# Designing a minibinder for a Pasteurellaceae rhamnosyltransferase

The target rhamnosyltransferase sequence: MKEKFSCIVVCYNPDNSVLDNLKNYISYVGKVIVVDNSDVDNSQLFSSLSEYLIYIPLYKNVGIAYALNIGVEKSKELGYEYIITMDQDSSFATNLVDVYSHYISNYPIDQIGALSPVYITDRGFNRTSKEEFKQIKITMQSGSMFFTDKFDVIGRFDNDLFLDVVDWEYFFRIYTLGYKTIQCNKAMLKHAPAETLTLFKIKGKTIGVGVASPLRYYYQIRNLLWCVLHKKSFFMIKTIAYKFIKILFLFNNKKQYLSFAYMAIKDAFNNRLGAYDTLYLEKSRNEK

The starting 93-residue binder: SRRLRERLRDLVEESGDDTEEALEYFEAVLSRSSSAEERRQNLRRAIFVLLAYLMMQYLGPELFPYGDNAFYLPGFSLGIILAIVFGNLERVQ

Modelled complex:
């Protein structure tokens, strides 16, 4: 079964820690496809794995959706039936390929759009289900498995979203098209979220929340609101509200966050998507 | 007043371990702040935790970033509220 699996890893300015993560799982798949969103060629970092790995430099940050889609097209070209996507910061805690192969071999898959792991993070308790397999609507792309042929029916990741919400939009689309996403409790992924703000520590318990830059908040709020307006994903309004509460109560640079949030709202209502640099920096530079 | 504070502490001890733990911790954090700015930040963070808990309780925890909802403990928000109240009562005295 492993020869039917490809793994797509989107990288941005990778270092040796990314190589260490790849070494953890590269032997469990038929091929790893690294799509590098960096401005430079990082092929030397991966040279020790060149037999098991295809490296695709992009020389520009084209966003996560486009980079994932390049990996999907390469996996399809090479004839892989199943695609696992991985963040550069993730590694296997259990053999995900064995768990996914078990599901594929023992259960109907015609109405399955994706299989997904449970996540082990540093933000407190790791939530696991007692159910071996559970239907869910929304999850993260890291560690999730997709069916190569179903990308032709469900469609590709939405390039216009560029960076954030790309996975939530895709999993919601799976659901609205009548497919299922199945969370596999025995598939455990170690996931290092981008940044955690520790608020308090109480008797060995850490109260922490996820944070992101003002630019990331622009993408997150823009894309969430755009999905609400165009995909009728009304549950995302609650997530937008939560992000504003974080700005008001937790962040020191509130004016910058609120400025980016305002631009995000404006751009979502005016159907202006894509990279921030294309919308605001490259256009402004050319007009001067 | 001091009498009200003592009665509320008795009720907290009767309410359960999570409430007492939260009250004890947040009272200490708010009282140990080394500056007015640090105290305001700790108060904002305490209020944020309370709001996040209430949002998860009434709006659903599945809508929050993975891991942000891991700290929910029964009675925890009551302990935060009382820590804020006790801090204000001490300032009036």
């Amino acid at each position: 079964m492993k020869e039917k699996f490809s793994c797509i890893v989107v990288c941005y300015n990778p270092d040796n820690s990314v190589l260490d993560n790849l070494k953890n799982y590269i032997s469990y798949v038929g091929k790893v496809i690294v799509v590098d969103n960096s401005d430079v060629d990082n092929s030397q970092l991966f040279s020790s794995l060149s037999e098991y790995l295809i490296y695709i430099p992009l020389y520009k940050n084209v966003g996560i959706a486009y980079a994932l889609n390049i990996g999907v097209e390469k996996s399809k070209e090479l004839g892989y039936e199943y695609i696992i996507t991985m963040d550069q910061d993730s590694s296997f805690a259990t053999n995900l390929v064995d768990v996914y192969s078990h599901y594929i071999s023992n259960y109907p898959i015609d109405q399955i759009g994706a299989l997904s792991p449970v996540y082990i993070t540093d933000r407190g308790f790791n939530r696991t289900s007692k159910e071996e397999f559970k239907q869910i609507k929304i999850t993260m792309q890291s560690g999730s498995m997709f069916f190569t042929d179903k990308f032709d029916v469900i469609g590709r990741f939405d390039n216009d979203l560029f960076l954030d919400v790309v996975d939530w939009e895709y999993f919601f689309r799976i659901y609205t098209l009548g497919y299922k996403t199945i969370q596999c409790n025995k598939a455990m992924l170690k996931h290092a979220p981008a940044e955690t703000l520790t608020l308090f520590k109480i008797k060995g318990k850490t109260i922490g929340v996820g944070v992101a830059s003002p630019l990331r908040y622009y993408y997150q709020i823009r894309n969430l609101l755009w999905c609400v307006l165009h995909k009728k994903s009304f549950f995302m309004i609650k997530t937008i509200a939560y992000k504003f509460i974080k700005i008001l109560f937790l962040f020191n640079n509130k004016k910058q966050y609120l400025s980016f949030a305002y631009m995000a709202i404006k751009d979502a209502f005016n159907n202006r998507l894509g990279a921030y640099d294309t919308l605001y920096l490259e256009k402004s530079r050319n007009e001067k | 007043s001091r009498r009200l504070r003592e009665r509320l502490r008795d009720l907290v001890e009767e309410s359960g371990d999570d409430t007492e733990e939260a009250l004890e911790y947040f009272e200490a954090v708010l009282s140990r702040s080394s500056s007015a700015e640090e105290r305001r930040q700790n108060l904002r963070r305490a209020i944020f935790v309370l709001l996040a808990y209430l949002m998860m309780q009434y709006l659903g925890p599945e809508l929050f970033p993975y891991g942000d909802n891991a700290f929910y403990l029964p009675g925890f928000s009551l302990g935060i509220i009382l820590a804020i109240v006790f801090g204000n009562l001490e300032r009036v005295q």

The target site pairs strands bearing L199, F200 and I202 with a helical face bearing Y242, I245 and F249. The binder meets it with helices 2 and 3 and a long loop. All structures and changes in binding here are computed, not measured.

## The loops and helix 3

Problem: What does R32Q, in the binder loop after helix 2, do to binding?

Solution: It enhances predicted binding and becomes the incumbent, our best design so far. Neither residue steadily touches the target, so the effect seems indirect. The backbones of binder P61, F64 and P65 gain hydrogen bonds to target R127, while binder D68 loses its salt bridge to target R123.

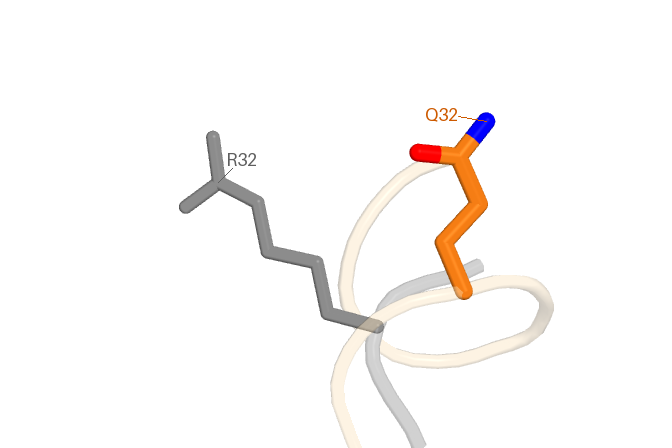
R32Q, with the old side chain gray and the new orange; target residues, blue in other close-ups, are too distant to draw. In every panel, a dashed line is a polar contact in that particular model; the text follows the consensus of the predictions, so the two can differ.

Problem: With F64H in its long loop, does the binder still hold on as well?

Solution: No, it is predicted to hold far less well. Phenylalanine rests against target Y242, and its backbone hydrogen-bonds to target R127. Histidine only grazes R127, and binder P61 and P65 lose their bonds to it too. The smaller, more polar ring probably anchors the loop poorly.

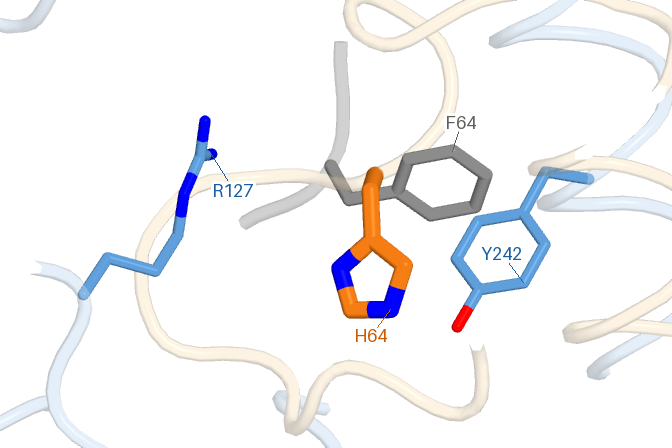
F64H with target R127 and Y242.

Problem: L51I/L63M, in helix 3 and the long loop: keep or toss?

Solution: Either, since predicted binding is about the same; the incumbent stays. Binder I51 retains target F249 and adds I245. Binder M63 keeps target K238, gives up W168 and F235, and gains a backbone hydrogen bond to T239. These hydrophobic swaps may simply trade comparable contacts.

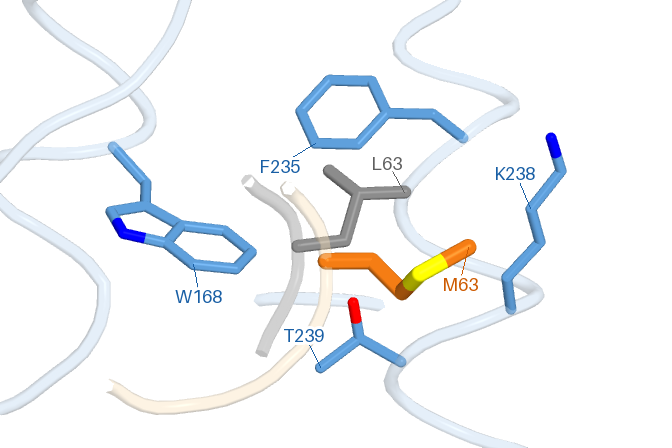
L63M with target W168, F235, K238 and T239.

Problem: Is the variant with A46P, in helix 3, predicted to be the better binder?

Solution: No, far worse. Alanine only brushes target F200, yet the proline variant cannot be placed reliably. Proline lacks the backbone hydrogen a helix needs, so it probably distorts this binding helix.

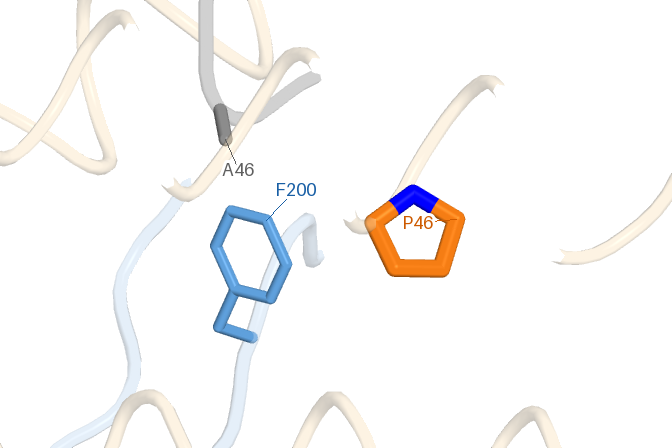
A46P overlaid on the earlier pose, with target F200.

## Helices 3 and 4

Problem: How would you summarise the binding consequence of L54R/N88A, in helices 3 and 4?

Solution: Greatly enhanced predicted binding, and a new incumbent. Neither position has a lasting target contact before or after, but the binder shifts. Its Y25 and A28 now meet target K203, and its A46 settles against target F200. Binder E21 leaves target I202 and K203, and binder Y25 leaves F200. These contacts do not clearly explain the gain, and neither mutation can be credited alone.

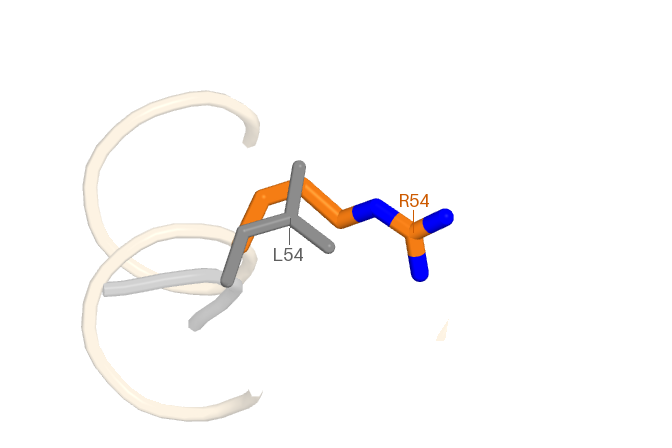
L54R, with no target residue near enough to draw.

Problem: What does L51R, in helix 3, do to binding?

Solution: It severely impairs predicted binding. Leucine lies against target F249, whereas arginine leaves no trustworthy pose. Isoleucine is tolerated here in an earlier step, suggesting that this patch accepts different hydrophobic shapes but not a long, charged side chain.

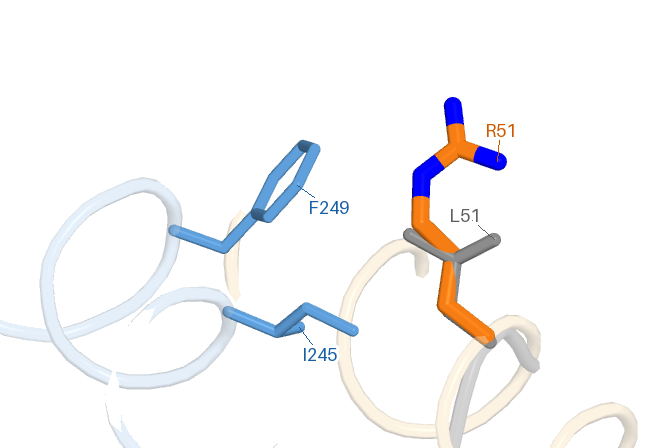
L51R with target I245 and F249.

## Along the target's strands

Problem: With P74D in the long loop, does the binder hold on as well as before?

Solution: No, its modelled grip is much weaker. Proline sits against target K205 and T206, while aspartate scarcely reaches K205, and binder A28 loses target K203. A negative charge near lysine apparently cannot replace the ring's packing and rigidity.

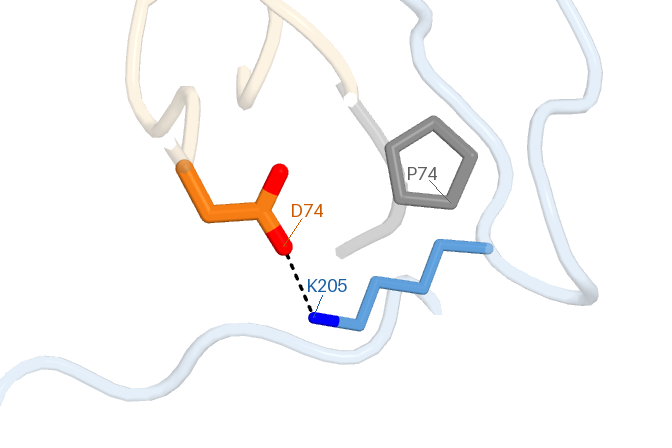
P74D with target K205.

Problem: R44M/R45L/F71V/P74A, across helix 3 and the long loop: keep or toss?

Solution: Toss; predicted binding worsens sharply, with no dependable pose. In the incumbent, R45 lies over target L199 and F200 and hydrogen-bonds to the backbone of T198 and L199, bonds a leucine side chain cannot make. Binder P74's ring also goes, while R44 and F71 have only light contacts to lose. The blame cannot be apportioned.

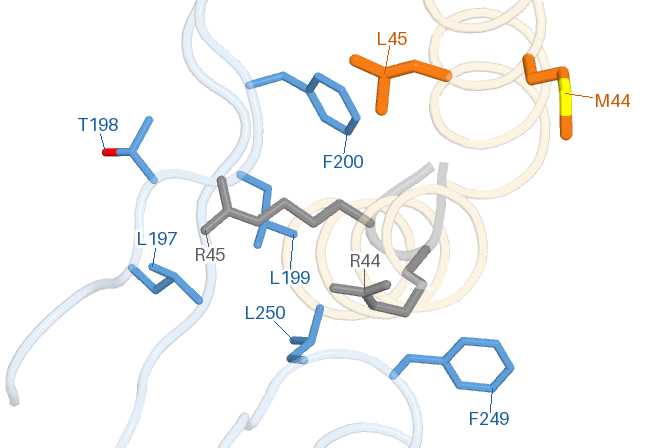
R45L and R44M overlaid on the earlier pose, with target T198, L199, F200 and F249.

Problem: Is the long-loop variant Y72W predicted to bind better?

Solution: No, much worse. Tyrosine contacts target R123 and G208, pairing with G208 backbone to backbone. Tryptophan instead meets target K205 and I207, the pose shifts, and binder R45 loses its bond to target L199. The larger ring probably does not fit tyrosine's place. The loop regains hydrogen bonds to target R127, but these do not compensate.

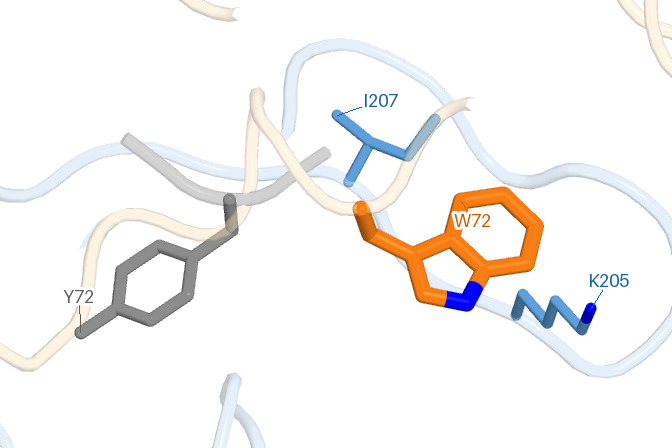
Y72W with target K205 and I207.

## Helices 2 and 3 with the long loop

Problem: What, in brief, is the binding consequence of Y25F/R44K/F48L/L63A?

Solution: Greatly reduced predicted binding, without a credible pose. F48, in binder helix 3, spans target L199, V209, Y242, I245, K246, F249 and L250, a pocket leucine may underfill. But binder Y25, beside target I202 and K203, also loses its hydroxyl, and binder L63, against target Y242, is cut short, so F48L is only a suspect.

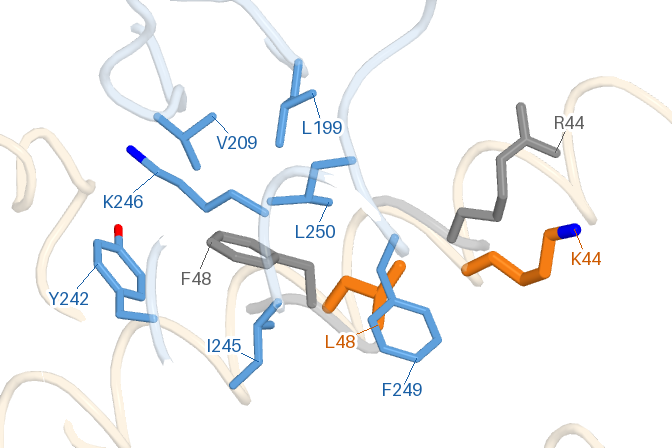
F48L and R44K with target residues including L199, Y242, I245 and F249.

Problem: What does A28I/R44F/F71Y/Y72F do to binding?

Solution: It strongly impairs modelled binding, leaving the binder's placement uncertain. A28, in binder helix 2, nestles against target I202 and K203, where isoleucine may crowd. Binder Y72, beside target R123 and G208, also loses its hydroxyl. This step isolates none of the four mutations.

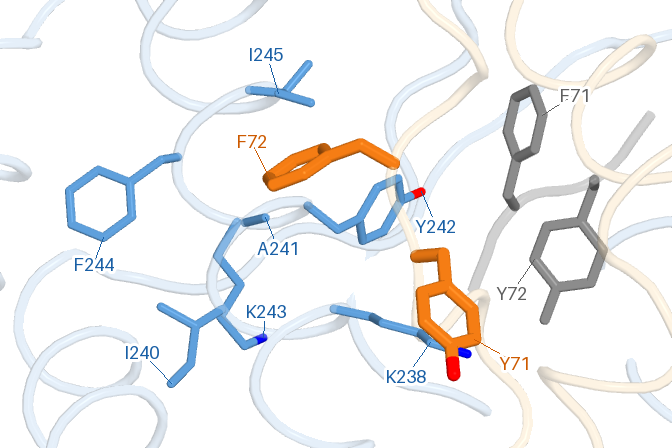
Y72F and F71Y overlaid on the earlier pose, with target residues including K238, Y242 and K243.

Problem: Does the A28V/N42R/R45L/E62D variant hold on as well as the incumbent?

Solution: No, it is expected to hold far less well, and no convincing pose emerges. Binder A28 and N42, the latter against target F200, both grow bulkier, while E62 has no steady contact to lose. R45L again removes the side chain that bonds to the target backbone, a plausible but unproven cause.

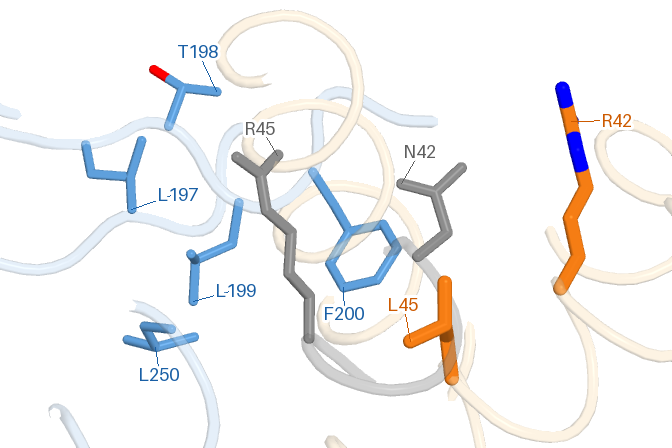
R45L and N42R overlaid on the earlier pose, with target T198, L199 and F200.

## Around target K238 and Y242

Problem: L63F, in the long loop: keep or toss?

Solution: Either; predicted binding barely changes, so the incumbent stays. Phenylalanine keeps leucine's contact with target Y242 and adds K238. There seems to be room for a ring, but little reward.

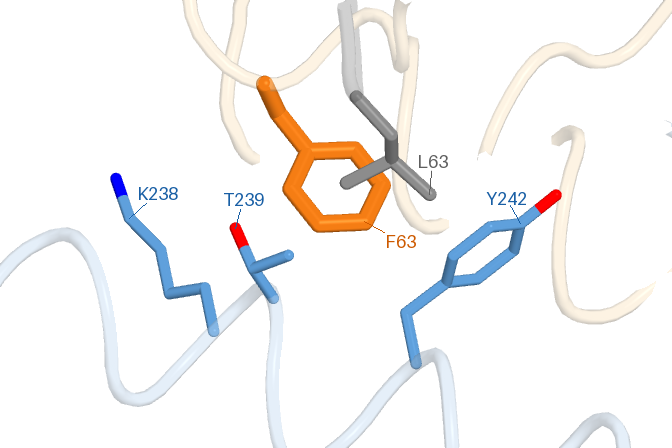
L63F with target K238, T239 and Y242.

Problem: Is L59F/L63M/P65E/R91Q, spanning helix 3, the long loop and helix 4, predicted to be the better binder?

Solution: Yes, predicted better, and it becomes the incumbent. Binder F59 still leans on target K238 but loses a backbone hydrogen bond to it. Binder M63 adds target K238 and T239 to Y242, and binder Q32 gains a hydrogen bond to target K201's backbone. Positions 65 and 91 make no steady contact either way. Broader packing may help, though L63M also appears in an earlier, neutral step and cannot take sole credit.

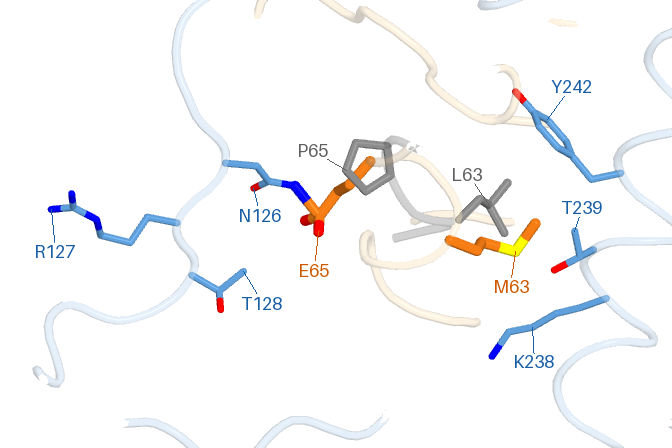
L63M and P65E with target R127, K238, T239 and Y242.

## The whole interface

The best design carries R32Q/L54R/L59F/L63M/P65E/N88A/R91Q. Its interface is confidently modelled, and it is predicted to bind far better than the start.

Its sequence: SRRLRERLRDLVEESGDDTEEALEYFEAVLSQSSSAEERRQNLRRAIFVLLAYRMMQYFGPEMFEYGDNAFYLPGFSLGIILAIVFGALEQVQ

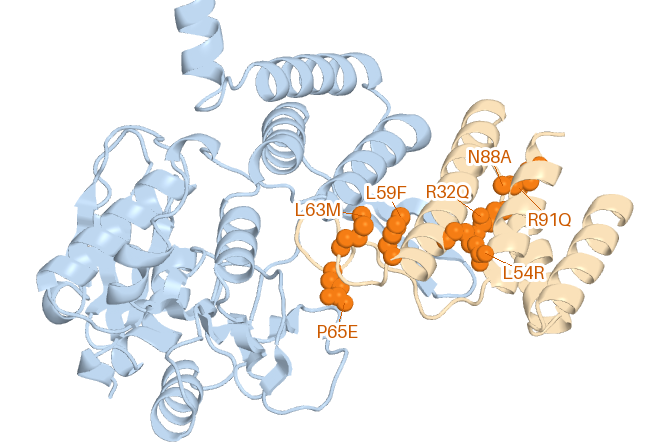
The final complex, target pale blue and binder pale orange, with changed side chains as orange spheres.

What does this target want? The predictions favor an unbroken binder helix 3, with a hydrophobic residue at 51 against target F249. They also point to aromatic F48 bridging the target's strands and helix, R45 bonding to its backbone, and a small residue at binder position 28, though these are tested only in combinations.

In the binder's long loop, they favor keeping F64, Y72 and P74, while position 63 accepts leucine, methionine or phenylalanine. They argue against proline at 46, arginine at 51, histidine at 64, tryptophan at 72 and aspartate at 74.